Client: Which surface of the target does this minibinder cover? The target is a GNAT family N-acetyltransferase from Flavobacteriaceae.

Target sequence: MQEFYSIDNYPIDIAVSKTLFLEFLENPHLGRAWLIYSDEEIVGYIIMTFIFSFEYKGIIAFLDELYISDKARGKGIGKKALDFIHQEALSLSLKVVYLEIENHNKIAQNLYLSKDFVVHNRSLMKLTLK

Starting binder: PEIIEYSKLNDVRKFEGLFFIVFHFFRKFEKNIKIRKKLADQITLLAMEEYIEKNPNYSPEFYKQYLDLKKKVQ

Computed backbone of the complex, before any changes:
């Protein structure tokens, strides 16, 4: 197979993304991924990443992505996915699950609040590294 | 809905799941529809290459489709 070196870097970006995800999957201490099926068809996925925390005396997780395809929305799949995440976090002995939401997204905020998430009283600060 | 950990999927479902995630992960960064269609072709090409590698009895028709797509993407 010839290497793909597209003008727009698309073959390289795809290969990098695939390699990154495979590396993540081969290292279960980094996190977990799940596929969501509806009527035996893939409709979404969940990615959690793990961090060790001395403060919480164990592993905590970031819900890095909860994706549900447009065709599957409006069927309560998001609520069921959050119920699954809660039970899976208990099974994995995770101490805390964090997520980020945009302040204007009231629908998502209400959904997470309904599933026992609370607004955290700390701010995140970001330093972008080259 | 049924929610299954990636690592517990059979090989066929792992194959499908990997390219589903890669495709939708990449869509977050590119909104130009023409570029996304080219990207979908490139993802299909990668999936066909992995199928060929795992299934040495692939049909000549499948291989011709692969070569046609490979030429289109270049």
């Amino acid at each position: 197979m010839q290497e793909f070196y597209s003008i727009d870097n698309y073959p390289i970006d795809i290969a990098v993304s695939k390699t990154l995800f495979l590396e993540f999957l081969e290292n279960p201490h980094l996190g977990r991924a799940w596929l969501i099926y509806s009527d035996e068809e893939i409709v979404g996925y969940i990615i959690m990443t793990f961090i060790f925390s001395f403060e919480y005396k164990g592993i905590i997780a970031f819900l890095d992505e909860l994706y549900i395809s447009d065709k599957a929305r409006g069927k309560g799949i998001g609520k069921k996915a959050l119920d699954f995440i809660h039970q899976e976090a208990l099974s994995l002995s995770l101490k805390v699950v964090y997520l980020e939401i945009e302040n204007h997204n009231k629908i998502a905020q209400n959904l997470y609040l309904s599933k026992d998430f609370v607004v955290h009283n700390r701010s995140l600060m970001k330093l972008t590294l080259k | 809905p049924e929610i299954i950990e990636y690592s517990k999927l059979n090989d066929v479902r792992k194959f499908e799941g990997l390219f589903f995630i890669v495709f939708h992960f990449f869509r977050k960064f590119e909104k130009n529809i023409k570029i996304r269609k080219k990207l979908a072709d490139q993802i299909t090409l990668l999936a066909m290459e992995e199928y060929i590698e795992k299934n040495p009895n692939y049909s000549p028709e499948f291989y011709k489709q692969y070569l046609d797509l490979k030429k289109k993407v270049q």

Consultant: It covers a largely hydrophobic stretch of strands and neighboring helices, pairing its own short strand with the target's sheet and laying two helices nearby. The structures are modeled, and every effect on binding is a prediction drawn from them, not a measurement.

Client: The first trial is Glu2Trp + Ile3Tyr. Binder Glu2 makes a backbone hydrogen bond with target Tyr37, and Ile3 nestles among target Trp34, Ile36, Ala81 and Phe84. What happens?

Consultant: The predicted effect is strongly negative, with no reliable binding mode. Tyrosine may be too bulky for that pocket, though either substitution could be responsible. The starting binder remains the working design until a variant outperforms it.

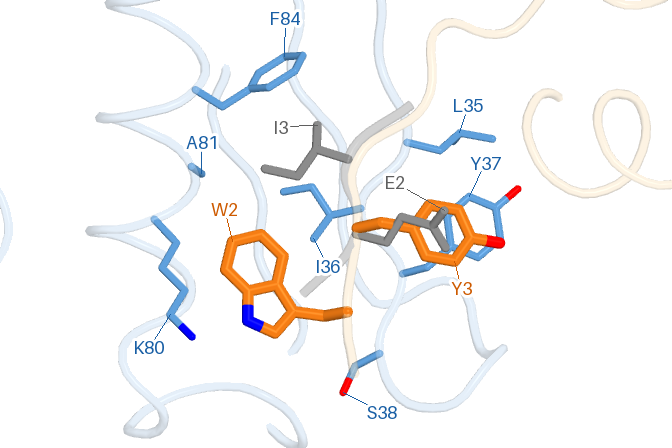
Glu2Trp + Ile3Tyr, with old side chains gray, new ones orange and target residues, including Ile36, Tyr37 and Phe84, blue. Throughout, dashed lines are the polar contacts of just the one model drawn; the description keeps to bonds found in a majority of the models.

Client: And Glu16Val + Lys28Asn? Glu16 grazes target Ile42, while Lys28 forms a salt bridge with target Glu65.

Consultant: It underperforms in silico, and its placement is uncertain. Asparagine cannot form that salt bridge, which may contribute.

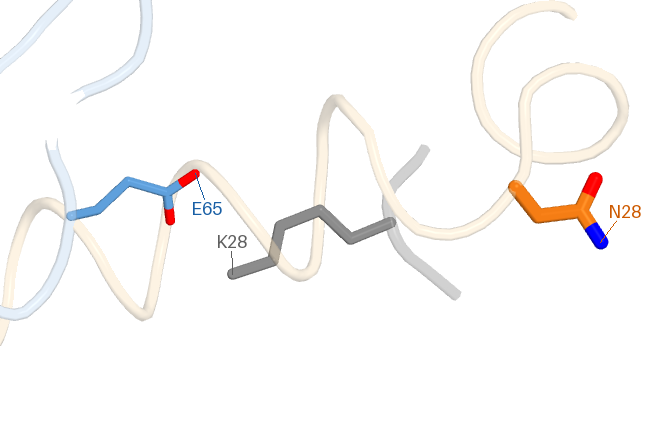
Lys28Asn, overlaid on the earlier pose, with target Glu65.

Client: What about Leu39Asn + Lys72Glu? Leu39 rests against target Tyr10, and Lys72 has no lasting contact.

Consultant: The pair is expected to reduce affinity. Neither new residue engages the target, the binder shifts, and its Ile35 also leaves target Tyr10. Losing a hydrophobic contact is a plausible cause.

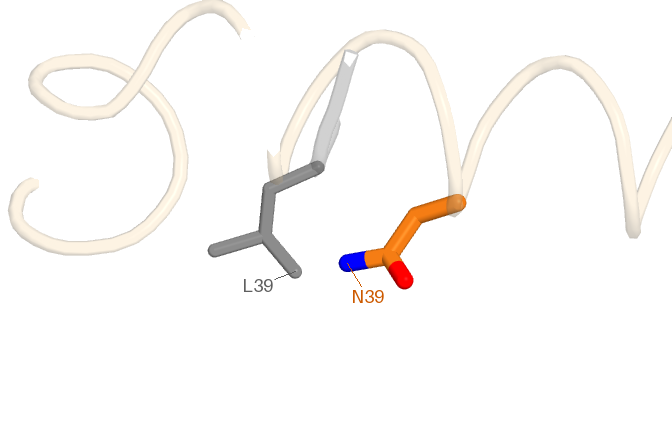
Leu39Asn, with the old binder overlaid on the new pose and no target residue close enough to draw.

Client: How does Leu18Tyr + Lys28Ala fare? Leu18 touches target Lys18, Phe21 and Leu22, and Lys28 pairs with target Glu65.

Consultant: It is predicted to diminish binding sharply, and no dependable complex emerges. Crowding by the ring, the missing charge or both could be at fault.

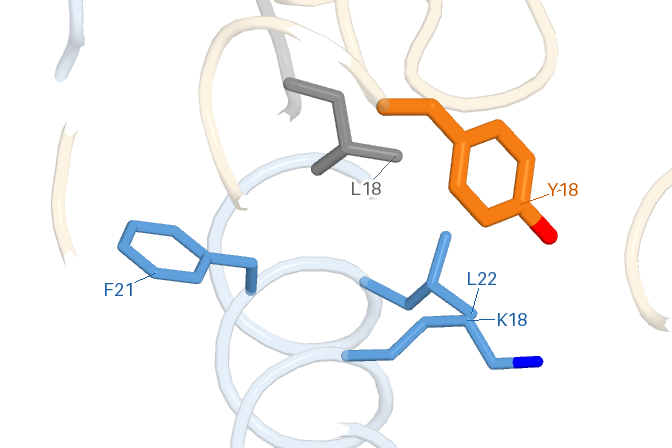
Leu18Tyr beside target Lys18, Phe21 and Leu22.

Client: And Tyr6Trp + Gln42Lys? Tyr6 contacts target Leu25 and Ala33, with a backbone hydrogen bond to the latter. Gln42 meets target Ile14.

Consultant: Predicted binding is essentially unchanged, so neither is kept. Tryptophan preserves those contacts and reaches target Leu22 and Glu26, while lysine touches target Pro11. The position seems to have room for a larger ring.

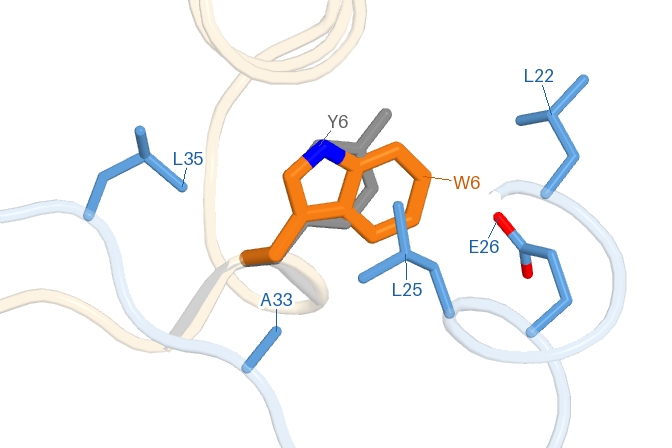
Tyr6Trp with target Leu22, Leu25, Glu26 and Ala33.

Client: What of Glu16Trp + His24Asn? Glu16 brushes target Ile42. His24 lies against target Tyr45 and Tyr67, hydrogen bonding to the latter.

Consultant: The predicted effect is positive, and this becomes the working design. Both new residues keep much the same contacts, while binder Arg27 gains a hydrogen bond to target Tyr67. That may help, but neither substitution can take sole credit.

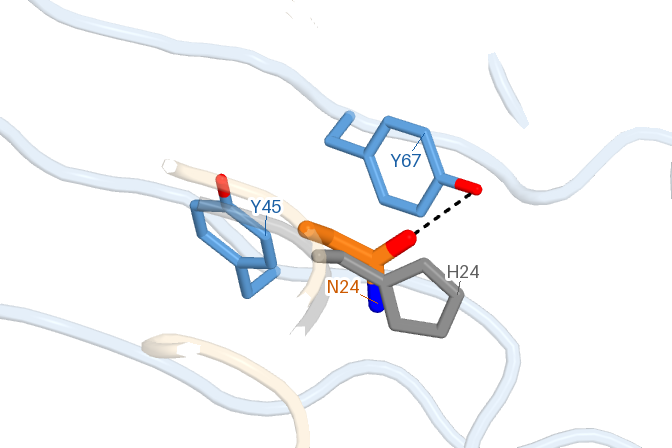
His24Asn beside target Tyr45 and Tyr67.

Client: How about Arg13Trp + Phe25Ile? Arg13 leans on target Tyr37, and Phe25 on target Phe21.

Consultant: It underperforms the new working design in silico. Trp13 adds a contact with target Ile42, but Ile25 loses target Phe21 and only skims target Tyr45. The lost aromatic pairing may outweigh the gain.

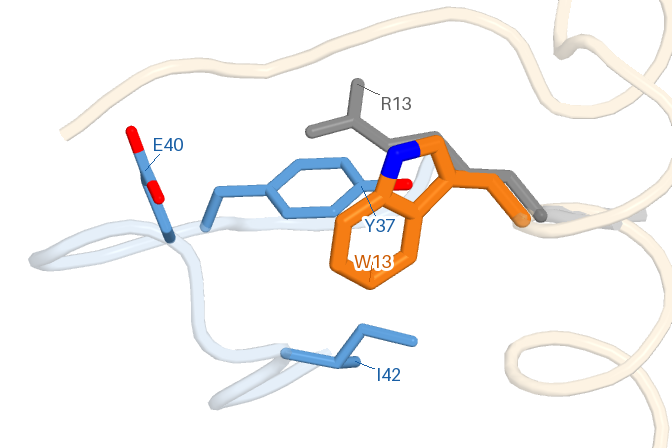
Arg13Trp with target Tyr37, Glu40 and Ile42.

Client: And Leu18Phe + Asn24Ile? Leu18 now touches target Lys18 and Leu22. Asn24 meets target Tyr45 and hydrogen bonds to target Tyr67.

Consultant: This is expected to reduce affinity greatly, and the binder has no clear placement. Isoleucine's side chain cannot hydrogen bond, and a ring at binder position 18 may again fit poorly.

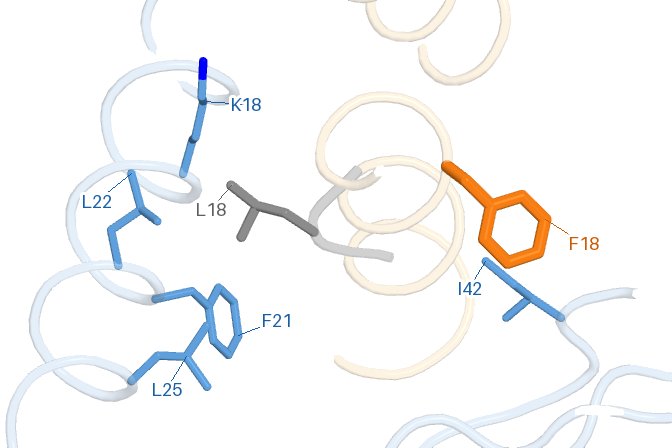
Leu18Phe, overlaid on the earlier pose, near target Lys18, Phe21 and Leu22.

Client: What does Ile3Tyr + Phe25Ile do? Ile3 fills the pocket by target Trp34 and Phe84, and Phe25 contacts target Phe21.

Consultant: It underperforms badly in silico, with no trustworthy pose. Both substitutions appear in earlier losing pairs, which casts suspicion on each without separating them.

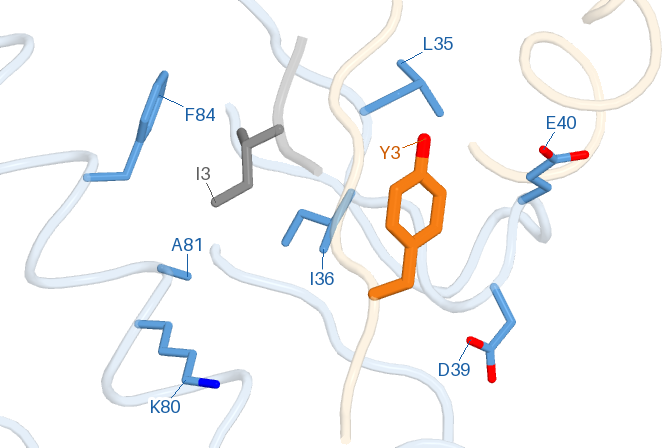
Ile3Tyr, overlaid on the earlier pose, near target Ile36, Ala81 and Phe84.

Client: And Trp16Phe + Phe26Lys? Trp16 hardly reaches target Ile42, while Phe26 covers target Asp13, Ile14 and Ser17.

Consultant: The predicted effect is negative. Phe16 stays peripheral, and Lys26 retains only target Asp13. Binder Arg27 trades its hydrogen bond to target Tyr67 for a salt bridge with target Glu65. Lysine probably covers this patch less well than a flat ring.

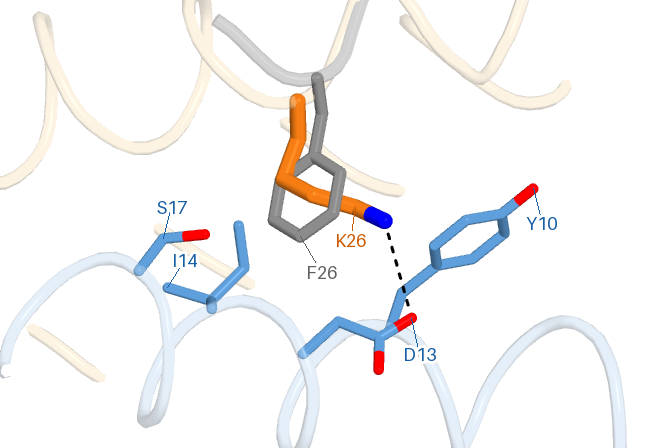
Phe26Lys with target Tyr10, Asp13, Ile14 and Ser17.

Client: What about Arg13Phe + Phe20Val? Arg13 touches target Tyr37, and Phe20 spans target Ile42, Val43, Gly44, Tyr45 and Tyr67.

Consultant: That is predicted to diminish binding severely, leaving the complex ill defined. Valine is probably too small for that surface, though losing the arginine may also matter.

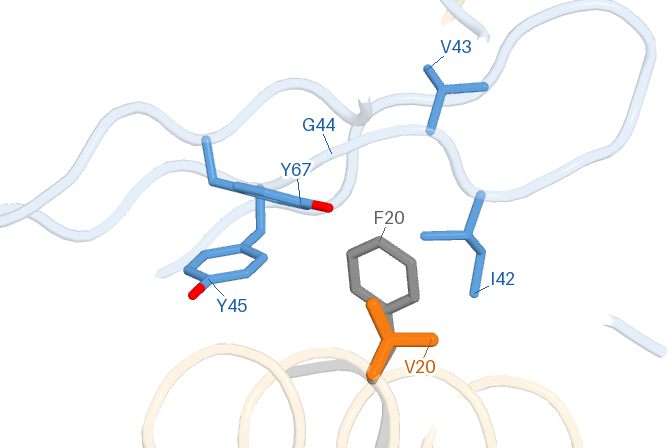
Phe20Val against target Ile42, Val43, Gly44, Tyr45 and Tyr67.

Client: And Ile3Met + Phe20Met? Ile3 sits by target Trp34 and Phe84, and Phe20 over target Gly44 and Tyr45.

Consultant: In silico it underperforms by a wide margin, without a credible pose. Methionine is hydrophobic but flexible, so shape may matter at one or both sites.

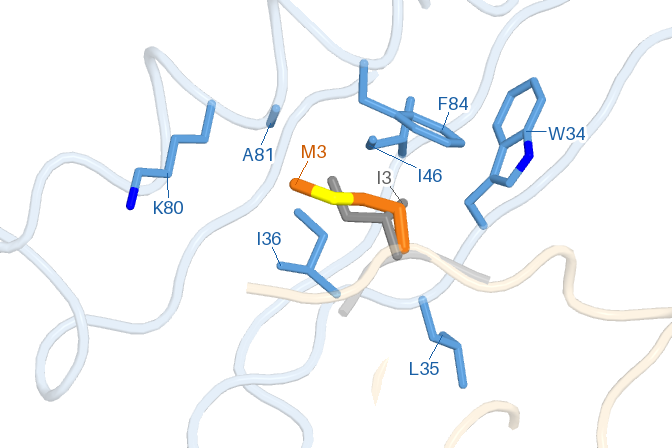
Ile3Met among target Trp34, Ile36, Ala81 and Phe84.

Client: How does Glu5Tyr + Arg13Ile do? Glu5 forms a salt bridge with target Arg32, touches target Trp34 and lies near target Glu88. Arg13 meets target Tyr37.

Consultant: The predicted effect is large and negative, and the geometry is uncertain. Losing the salt bridge or arginine's reach may cost more than relieving the repulsion between glutamates gains.

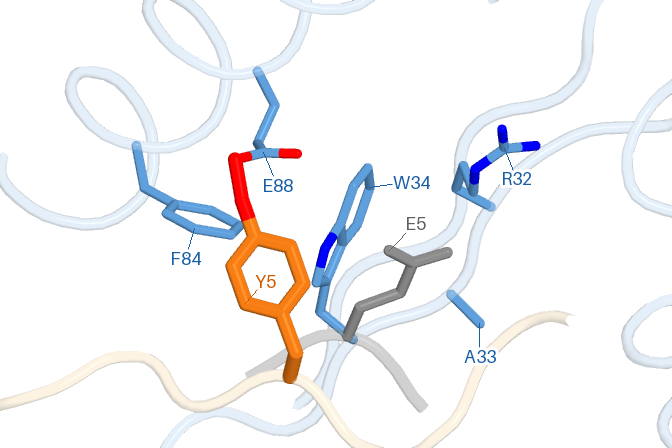
Glu5Tyr with target Arg32, Trp34 and Glu88.

Client: And Leu9Tyr + Leu46Ile? Leu9 contacts target Leu35 and Tyr37, and Leu46 currently touches target Pro11.

Consultant: The pair is expected to reduce affinity substantially. With no reliable structure, contacts cannot explain why, though tyrosine adds bulk and isoleucine suits a helix less well than leucine.

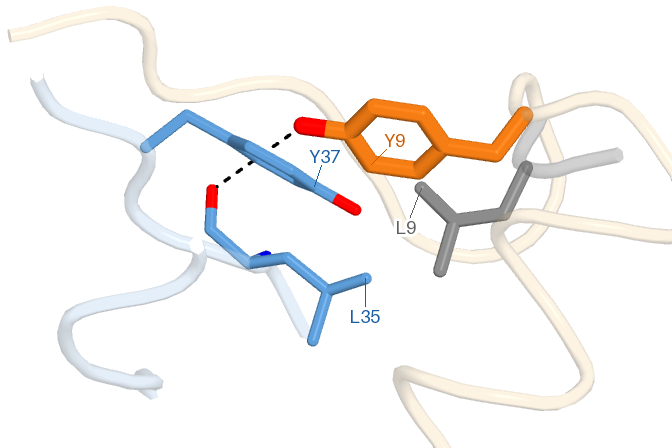
Leu9Tyr beside target Leu35 and Tyr37.

Client: What of Trp16Gln + Asn24His? Trp16 grazes target Ile42. Asn24 contacts target Tyr45 and hydrogen bonds to target Tyr67.

Consultant: It is predicted to boost binding greatly and becomes the working design. Gln16 remains marginal, and the restored His24 keeps the hydrogen bond. Binder Phe26 gains target Tyr10, Ile12 and Phe21, while binder Leu18 loses its contacts. Better burial of Phe26 may contribute.

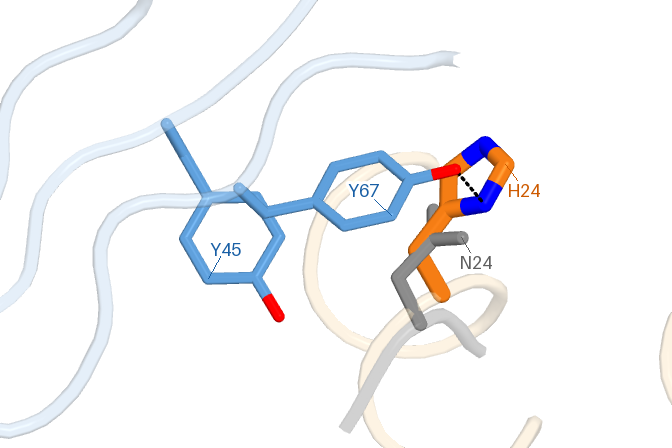
Asn24His beside target Tyr45 and Tyr67.

Client: And Ile3Ser + Tyr6Met? Ile3 occupies the pocket by target Phe84, and Tyr6 lies against target Leu25 and Ala33.

Consultant: It underperforms heavily in silico. The strand slips out of register: Ser3 hydrogen bonds to target Asp39, Met6 takes over the pocket, and original backbone pairings break. This suggests that Ile3 helps hold the strand in place.

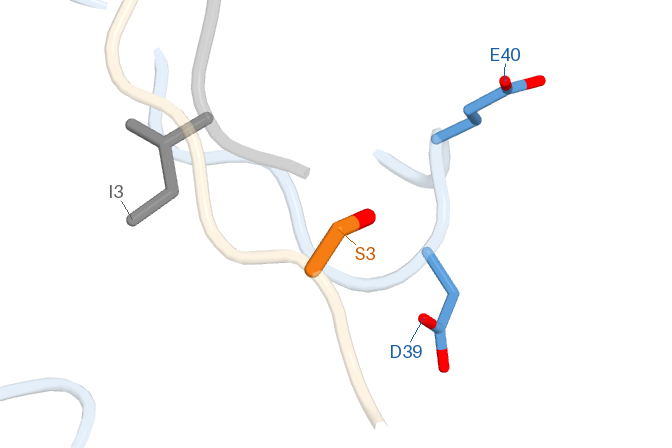
Ile3Ser, with the old binder overlaid on the new pose, near target Asp39 and Glu40.

Client: How about Pro1Met + Phe29Asp? Pro1 touches target Lys80, and Phe29 rests on target Tyr10.

Consultant: The predicted effect is strongly negative. Met1 adds target Ile36 and Ile77, but Asp29 makes no lasting contact. The binder shifts, losing the His24 hydrogen bond and Phe26's contacts with target Tyr10 and Ile12. A charge likely suits that hydrophobic patch poorly, though methionine may share the blame.

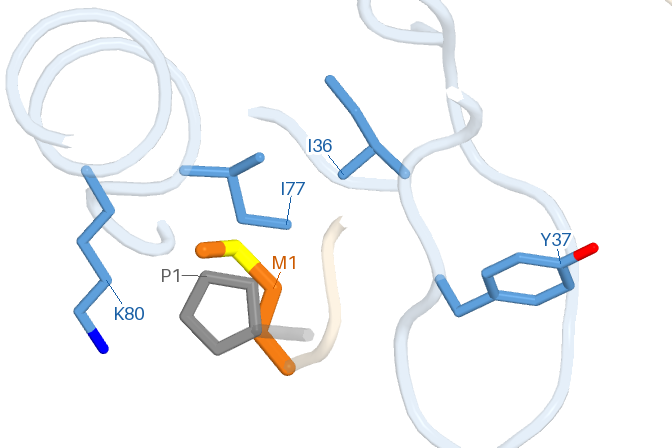
Pro1Met with target Ile36, Tyr37, Ile77 and Lys80.

Client: Which design comes out best overall?

Consultant: The one produced by Trp16Gln + Asn24His: PEIIEYSKLNDVRKFQGLFFIVFHFFRKFEKNIKIRKKLADQITLLAMEEYIEKNPNYSPEFYKQYLDLKKKVQ

Because His24 is restored, it differs from the start only by Glu16Gln, so that substitution alone is expected to enhance affinity greatly. Its faint contact with target Ile42 does not explain the gain. Removing a negative charge may help, but the pair containing Glu16Val shows that this is no guarantee.

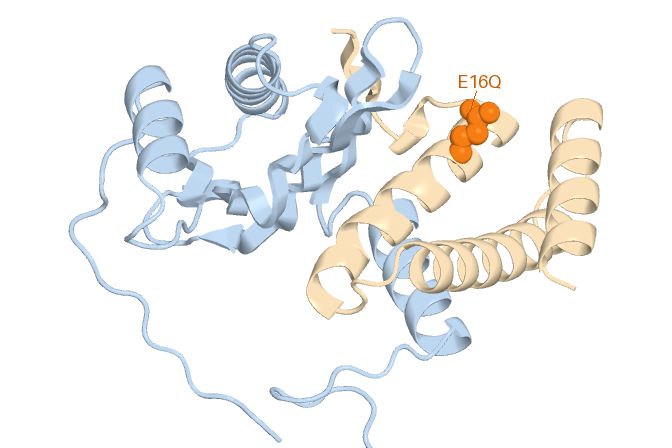
The final complex, with the target pale blue, the binder pale orange and the Glu16Gln side chain as orange spheres.

Client: So what does this target want from a binder?

Consultant: The predictions favor a strand paired with the backbone of target Ala33, Leu35 and Tyr37. It carries branched Ile3 in the hydrophobic pocket, acidic Glu5 beside target Arg32, and an aromatic residue just beyond at position 6.

In the binder's first helix, they favor Arg13 against target Tyr37, neutral Gln16 at the rim, Phe20 across the sheet, and a side chain at position 24 that hydrogen bonds to target Tyr67. Binder Phe25, Phe26 and Phe29 cover the patch around target Tyr10 and Phe21. The second helix adds aliphatic side chains around target Ile14 and a salt bridge from Glu50 to target Lys18.

They disfavor replacing binder Ile3 or Phe20, putting rings at positions 9 or 18, and exchanging interface phenylalanines for smaller or charged residues. Those cautions all come from paired substitutions, so each is less certain than the predicted benefit of Gln16.